# Substitutions in a minibinder against an oxidoreductase

Target oxidoreductase: MASTIYDAVGGLPALVRLAHAWHERSLSDPVVAHAFSHGYHPDHTRRLAAYWAEALGGPALYTASVTTESHVVRLHSGNGEHREMDERAVACFESALDDVGLDAEPDLREALVRYFTWATAYMATYHGSADEVPDGLTVPKWSWDGLVGGTDSRPGRPQPQ

Starting binder: PPPETRLERYLRLAREWVDRLRRNIEEQRRRGGSNPNIRQLTPEEVERVYREFVEVMRELYGN

The predicted pose of the binder on its target:
Amino acid sequence: MASTIYDAVGGLPALVRLAHAWHERSLSDPVVAHAFSHGYHPDHTRRLAAYWAEALGGPALYTASVTTESHVVRLHSGNGEHREMDERAVACFESALDDVGLDAEPDLREALVRYFTWATAYMATYHGSADEVPDGLTVPKWSWDGLVGGTDSRPGRPQPQ
Amino acid sequence: PPPETRLERYLRLAREWVDRLRRNIEEQRRRGGSNPNIRQLTPEEVERVYREFVEVMRELYGN
Repeated sequence: MASTIYDAVGGLPALVRLAHAWHERSLSDPVVAHAFSHGYHPDHTRRLAAYWAEALGGPALYTASVTTESHVVRLHSGNGEHREMDERAVACFESALDDVGLDAEPDLREALVRYFTWATAYMATYHGSADEVPDGLTVPKWSWDGLVGGTDSRPGRPQPQ
Repeated sequence: PPPETRLERYLRLAREWVDRLRRNIEEQRRRGGSNPNIRQLTPEEVERVYREFVEVMRELYGN
């Protein structure tokens, strides 16, 4: 078994394919597509794959070249509750995992679903106001055992407000 | 002049991204940066990441 989810999934090439598949599924869902009305999806695919690489135990491709975690969280904050969209985004991710053949790897698939579900809830932590997002956040790291150095991070569980 | 194709735009953006990675790694090495994951980004790894990314982008958006 590979020591990181990043290595197990196949590294950056696999994450780019997954991000592309998720983007295609998201654009086909009318609720999720509304959140992606901006037109530069290959840049978002690259940035998302770089973020996932860093979060899943790979190299620091995102924070070394794009922006800080506090900035990312602020971009996702202040939009009010969007639970239906989040649930559909997770469903799109599950479909994307199957599109790229990870249905053949059920333990890896489950780990990725748990990560994405947690990450979706985490990005909604400050749904009321981006002004509440602290400076100095780091990209949360996710392992086979869940959030590194964190508390229980069961999939789908919302963060406290 | 003919407009940039979708793939050409994506590859140009990838080159800009890798150039930023190269500069940031050099700056952190020179200054002794504080990012705990920077030692995982050697110049050789950046070149591999770039080649792998370009290959996948050509697969997804090329012919």

Every structure and every effect on binding described here came from computation rather than experiment.

## Design 1

Computationally, the binder carrying p.Ala14Ser bound less favorably than the starting design. In binder helix 1, alanine had made no lasting contact, and serine only grazed target Arg46. Binder Glu45 also lost its packing against target Pro59, perhaps outweighing that marginal gain. Alanine stayed.

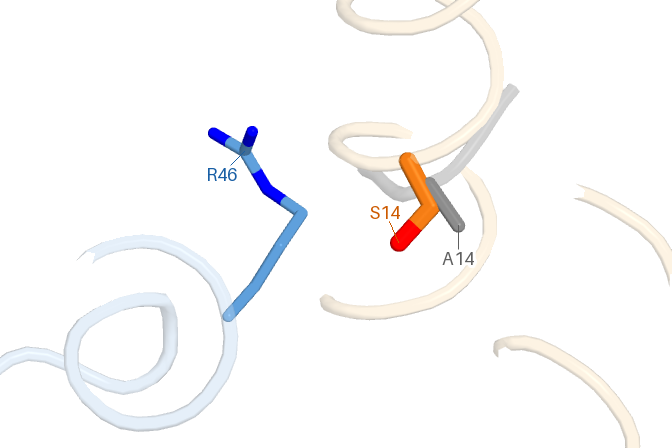
Substitution p.Ala14Ser near target Arg46, with the old side chain gray, the new one orange and the target blue. These views use one predicted model apiece and draw its polar contacts as dashes; the text goes by what most predictions agree on, which may be fewer bonds.

## Design 2

For p.Leu60Arg, the predicted binding verdict was strongly unfavorable. The helix 2 leucine had rested against target His20. The variant could not be placed reliably, so its contacts offered no explanation, and it was dropped.

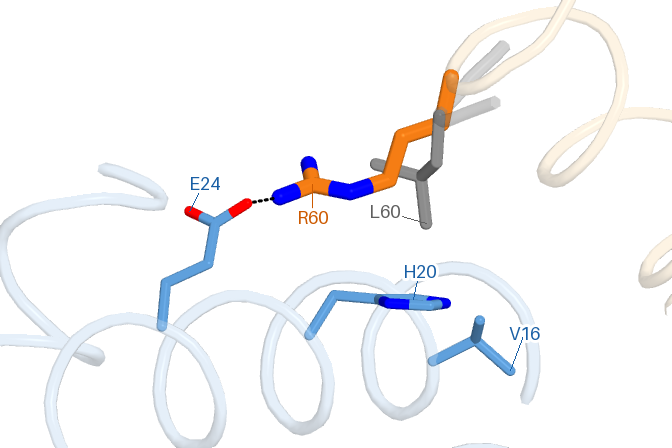
Substitution p.Leu60Arg with target Val16, His20 and Glu24.

## Design 3

The p.Leu13Lys variant was expected to bind more weakly than the starting design. Like leucine, the helix 1 lysine lay against target Asp43, but it formed no salt bridge, so its charge may have gone uncompensated. Binder Glu45 again left target Pro59. Leucine stayed.

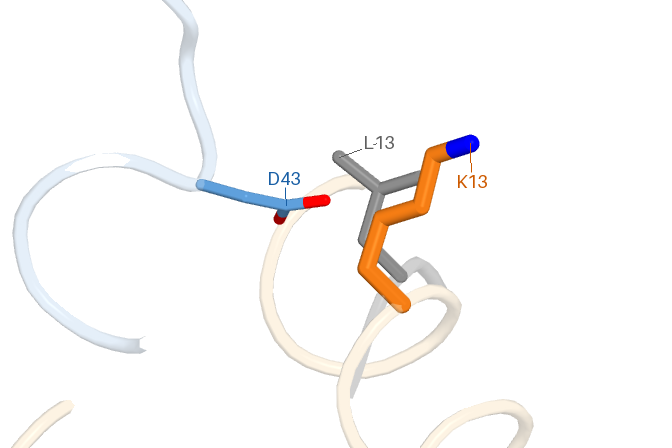
Substitution p.Leu13Lys with target Asp43.

## Design 4

In this model, p.Arg6Phe/p.Leu13Phe/p.Leu41Phe appeared to worsen binding. Binder position 6 remained off the interface, Phe13 kept the contact with target Asp43, and loop residue Phe41 reached beyond target Pro59 to Ala60, Leu61 and Ala64. This broader packing did not explain the loss, and the set was discarded.

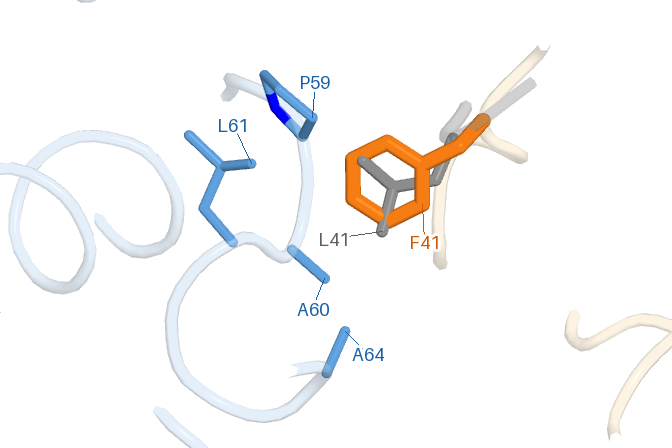
Substitution p.Leu41Phe with target Pro59, Ala60, Leu61 and Ala64.

## Design 5

The prediction for p.Glu16Asp/p.Ser34Gly/p.Asn35Asp was that binding stayed about the same. Neither helix 1 position 16 nor loop positions 34 and 35 engaged the target steadily, before or after. The starting design remained the reference.

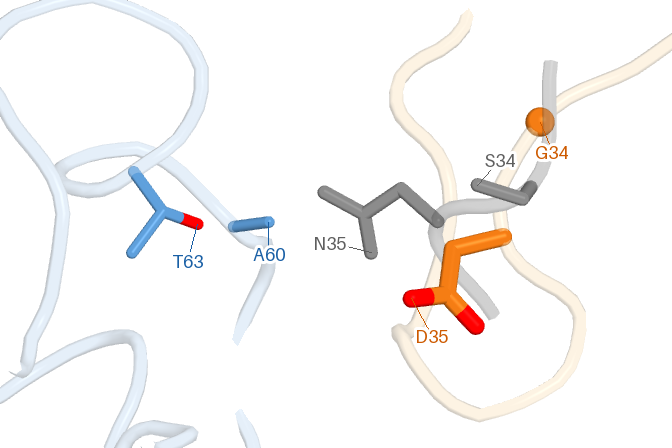
Substitutions p.Ser34Gly/p.Asn35Asp with target Ala60 and Thr63.

## Design 6

The computed binding call for p.Leu21Phe was a large loss. In helix 1, phenylalanine kept leucine's contacts with target Ala64 and Ser65 and added Leu61, while binder Glu45 lost target Pro59. The rigid ring may have fitted poorly in this setting, and it was not kept.

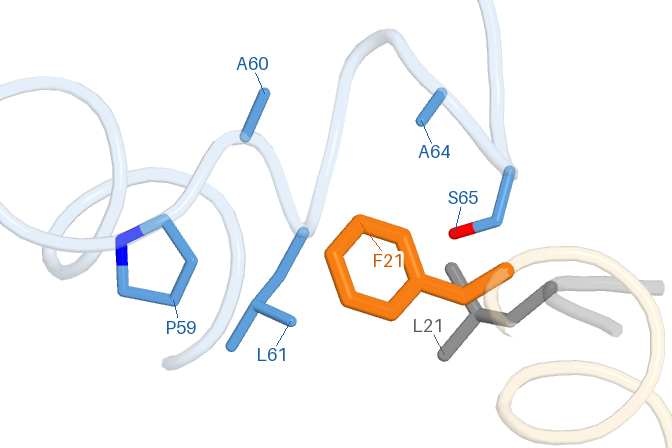
Substitution p.Leu21Phe with target Pro59, Leu61, Ala64 and Ser65.

## Design 7

Computationally, the binder carrying p.Tyr10Glu/p.Leu13Arg/p.Leu41Pro bound more favorably than the start and became the best design so far. In helix 1, Arg13 added a salt bridge to leucine's packing against target Asp43, while Glu10 gave up target Pro42 and sat near the like-charged Asp43. Binder Pro41 kept target Pro59 and added Leu61. No single substitution could be credited.

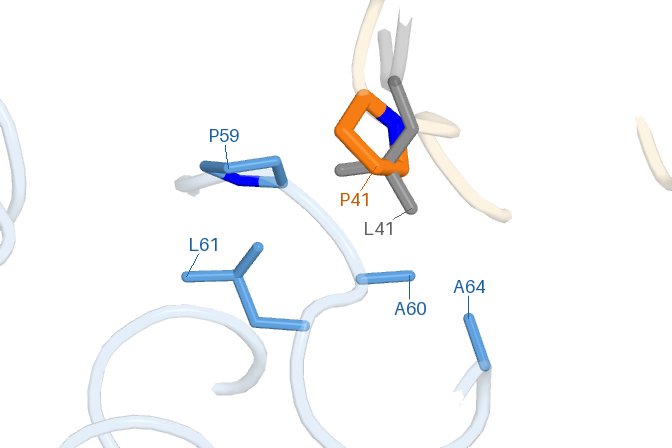
Substitution p.Leu41Pro with target Pro59 and Leu61.

## Design 8

For p.Ala14Ser/p.Trp17Phe/p.Asn35Asp, the predicted verdict was favorable, and all three were carried forward. In helix 1, Trp17 had contacted target Leu12, Arg46, Leu61 and Ser65. Phenylalanine gave up its hydrogen bonds but nestled among target Arg46, Arg47, Ala50, Ser65 and Val66.

Target Arg46 gained a hydrogen bond from binder Ser14 and a salt bridge with binder Glu10, while binder Asp35 made no steady contact. Since serine alone had hurt, the smaller ring may have let this network form.

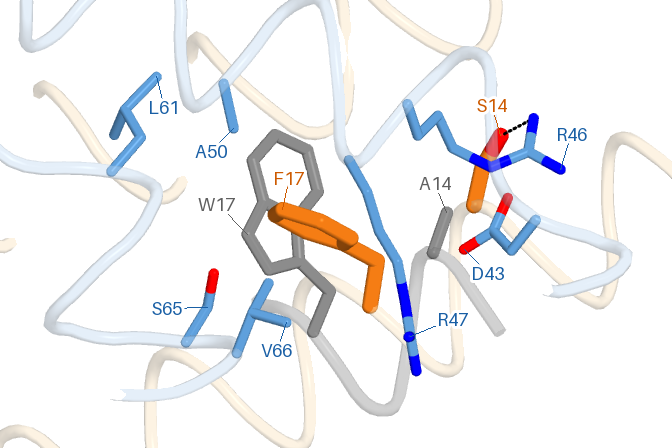
Substitutions p.Ala14Ser/p.Trp17Phe with target Arg46, Arg47, Ala50, Ser65 and Val66.

## Design 9

The p.Ser14Ala/p.Phe17Trp/p.Pro41Met variant was expected to bind far more weakly than the best design so far, and was dropped. Tryptophan regained its hydrogen bond to target Ser65, and methionine added target Pro59. However, binder positions 10 and 14 both released target Arg46, a plausible cause of the loss.

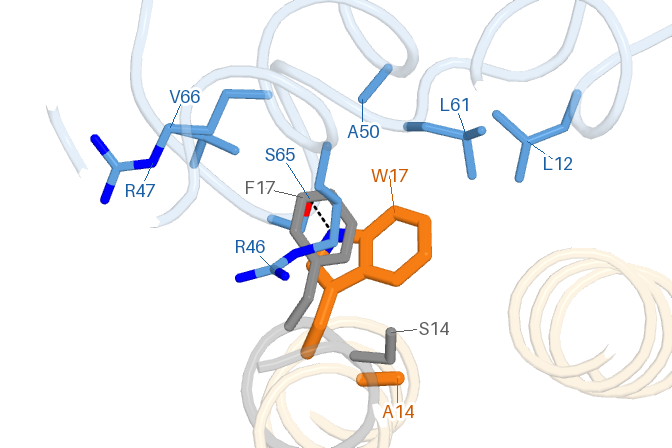
Substitutions p.Ser14Ala/p.Phe17Trp with target Arg46 and Ser65.

## Design 10

In this model, p.Arg13Val/p.Ile38Leu/p.Glu52Phe appeared to worsen binding and was not kept. Loop residue Leu38 sat more firmly on target Ala60, and helix 2 residue Phe52 extended from target Pro13 to Leu12. Valine lost arginine's hydrogen bond to the target Pro42 backbone, but the individual effects could not be separated.

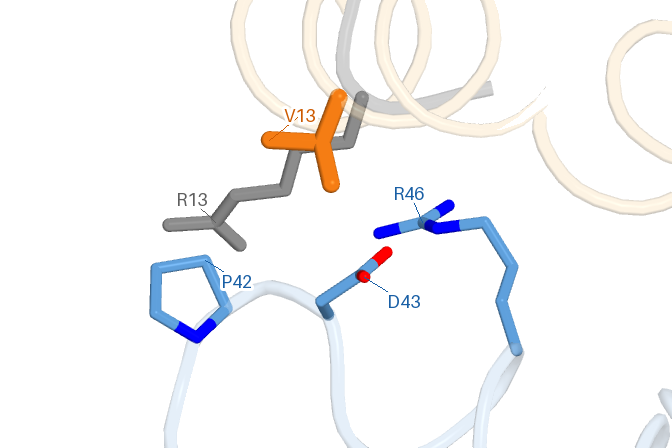
Substitution p.Arg13Val with target Pro42, Asp43 and Arg46.

## Design 11

The prediction for p.Glu10Tyr was greatly weakened binding. Tyrosine returned to target Pro42, and glutamate's salt bridge and backbone hydrogen bond with target Arg46 disappeared. This lone reversal isolated the value of binder Glu10, probably through charge pairing, and glutamate stayed.

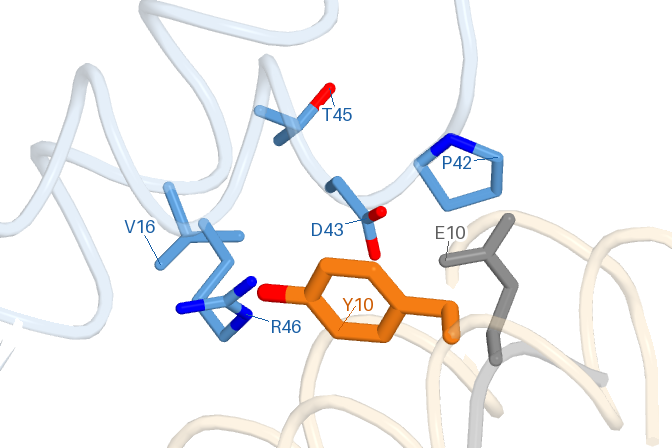
Substitution p.Glu10Tyr with target Pro42, Asp43 and Arg46.

## Design 12

The computed binding call for p.Arg29Gln/p.Ile38Val/p.Leu60Arg was essentially no change, and the set was not adopted. Helix 1 position 29 stayed off the interface, and position 38 remained peripheral. Binder Arg60 preserved the packing against target His20 and paired with target Glu24, while binder Tyr61 lost its hydrogen bond to His20. Given design 2, tolerance of arginine seemed to depend on the surrounding sequence.

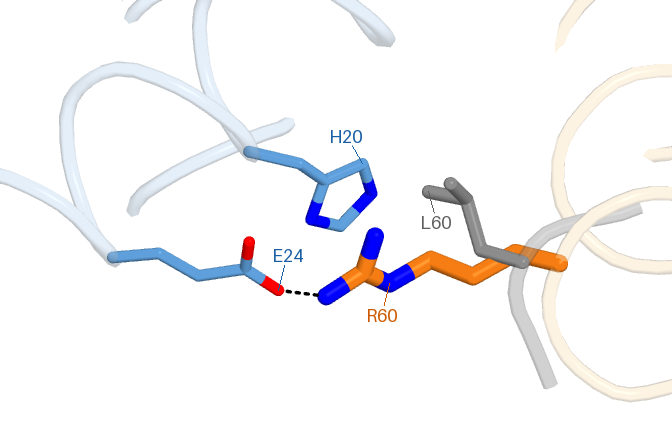
Substitution p.Leu60Arg with target His20 and Glu24.

## Design 13

Computationally, the binder carrying p.Glu10Tyr/p.Arg13Leu/p.Ser14Asp bound far less favorably than the best design so far, and was discarded. Tyrosine and leucine lay against target Pro42 without their predecessors' polar bonds. Aspartate replaced serine's hydrogen bond to target Arg46 with a salt bridge, which apparently could not make up for losing binder Glu10.

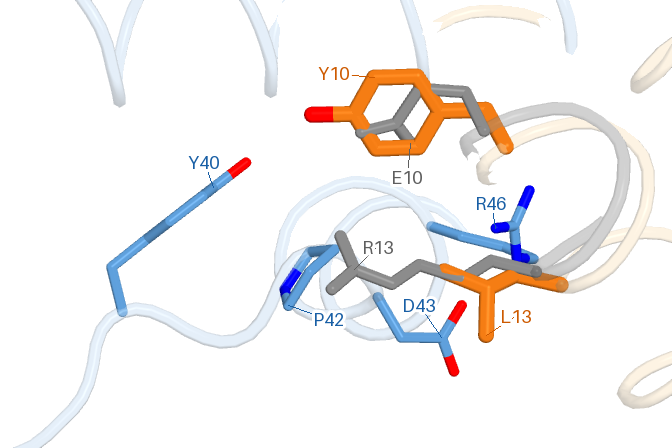
Substitutions p.Glu10Tyr/p.Arg13Leu with target Pro42, Asp43 and Arg46.

## Design 14

For p.Phe53Asp, the predicted verdict was strongly unfavorable. The helix 2 phenylalanine had covered target Leu12, Val16 and Arg46. Aspartate formed a salt bridge with Arg46 but abandoned the nonpolar residues, and binder Ser14 lost its hydrogen bond. Hydrophobic coverage seemed to matter more here than charge, and phenylalanine stayed.

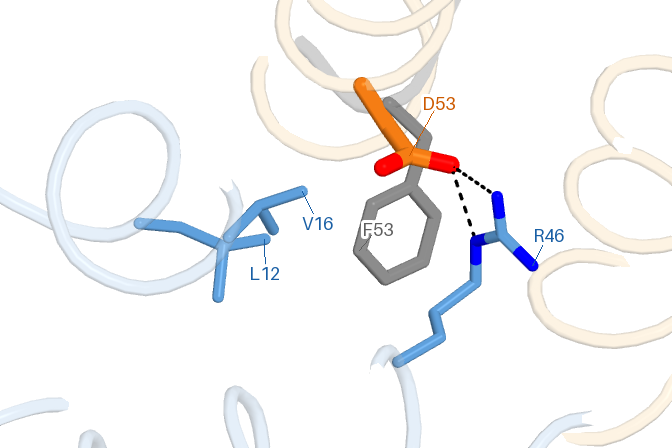
Substitution p.Phe53Asp with target Leu12, Val16 and Arg46.

## Design 15

The p.Leu60Ala variant was expected to bind far more weakly than the best design so far. Alanine scarcely reached target His20, which leucine had covered, suggesting that this position needed bulk. Leucine was retained.

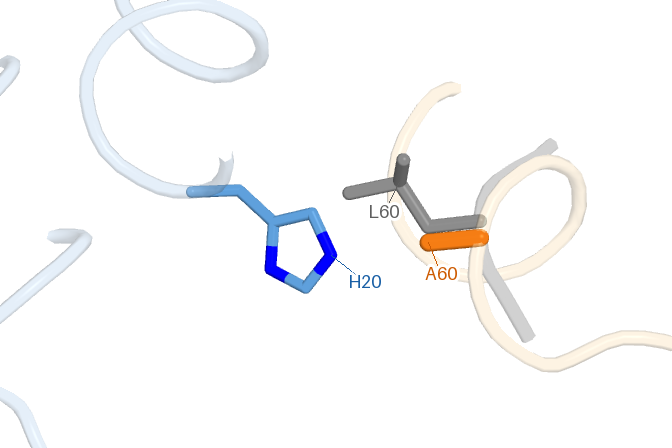
Substitution p.Leu60Ala with target His20.

## Design 16

In this model, p.Arg13Asn/p.Phe17Tyr/p.Leu60Phe left binding about level and was not adopted. Asparagine lost most of arginine's contacts, while tyrosine kept most of the ring packing and hydrogen-bonded to the target Leu61 backbone. Binder Phe60 touched target Arg17 as well as His20, but binder Tyr61 lost His20. Gains and losses may have cancelled.

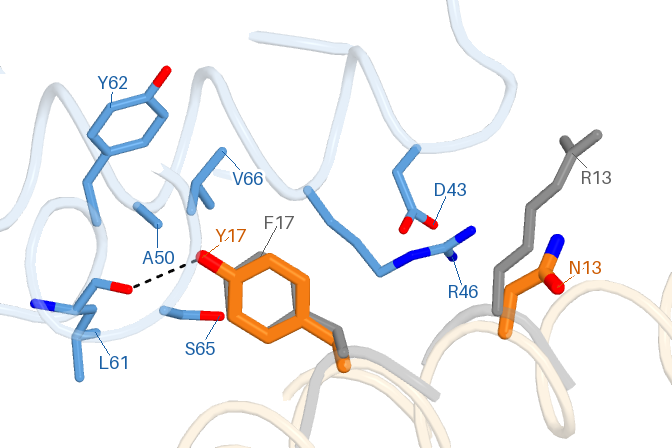
Substitutions p.Arg13Asn/p.Phe17Tyr with target Asp43, Arg46, Leu61 and Ser65.

## Design 17

The prediction for p.Leu21Tyr/p.Asn24His/p.Arg39Phe was roughly unchanged binding. Tyrosine traded target Ser65 for Leu61, helix 1 residue His24 replaced a hydrogen bond to the target Ala64 backbone with packing, and loop position 39 lost its faint contacts. These exchanges seemed to balance, and none was kept.

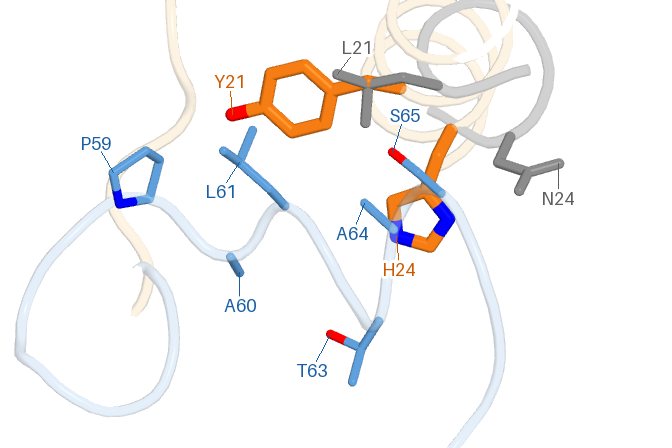
Substitutions p.Leu21Tyr/p.Asn24His with target Leu61, Ala64 and Ser65.

## Design 18

The computed binding call for p.Leu21Met was a gain, and it was carried forward. Methionine retained target Ala64 and Ser65 and added Leu61. Binder Arg20 also paired with target Asp43, and binder Ile25 met target Ala64. Phenylalanine had reached the same patch in design 6, so methionine's flexibility may have mattered more than reach alone.

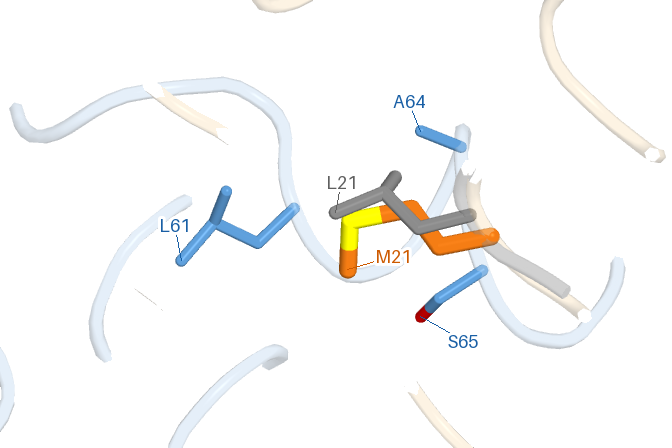
Substitution p.Leu21Met with target Leu61, Ala64 and Ser65.

## Design 19

Computationally, the binder carrying p.Glu10Ala/p.Phe17Thr/p.Asp35His bound far less favorably than the best design so far, and was dropped. Alanine lost the salt bridge to target Arg46. Threonine hydrogen-bonded to Arg46 but gave up the ring's packing against target Asp43, Arg47 and Ser65. Histidine lost only a glancing contact with target Thr138, so the helix 1 changes were the likelier cause.

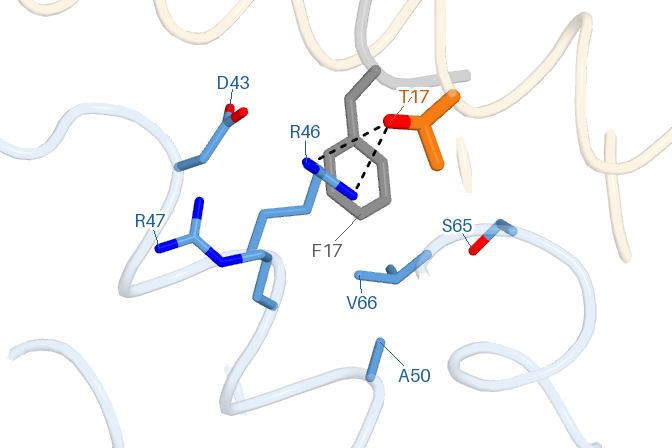
Substitution p.Phe17Thr with target Asp43, Arg46, Arg47 and Ser65.

## What the predictions favored

Design 18 was best overall and was predicted to bind far better than the start. It carried p.Tyr10Glu/p.Leu13Arg/p.Ala14Ser/p.Trp17Phe/p.Leu21Met/p.Asn35Asp/p.Leu41Pro.

Final binder: PPPETRLERELRRSREFVDRMRRNIEEQRRRGGSDPNIRQPTPEEVERVYREFVEVMRELYGN

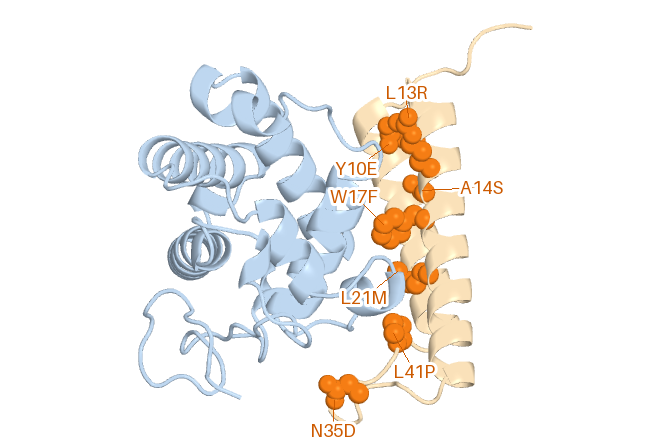
The final complex, with the target pale blue, the binder pale orange and side chains changed from the start as orange spheres.

On binder helix 1, the predictions favored surrounding target Arg46 with glutamate at 10, a single aromatic ring at 17 and, alongside that ring, serine at 14. Flexible methionine at 21 suited target Leu61, Ala64 and Ser65. Binder Arg13, Asp35 and Pro41 arrived in groups, so their own contributions remained uncertain.

On helix 2, they favored hydrophobic phenylalanine at 53, over target Leu12 and Val16, and a side chain at 60 large enough to cover target His20. Leucine served there, whereas arginine was unreliable.

They disfavored removing binder Glu10, placing aspartate at 53, shrinking position 60 or putting phenylalanine at 21. Extra packing or a new salt bridge did not by itself ensure better predicted binding, particularly when existing contacts were sacrificed.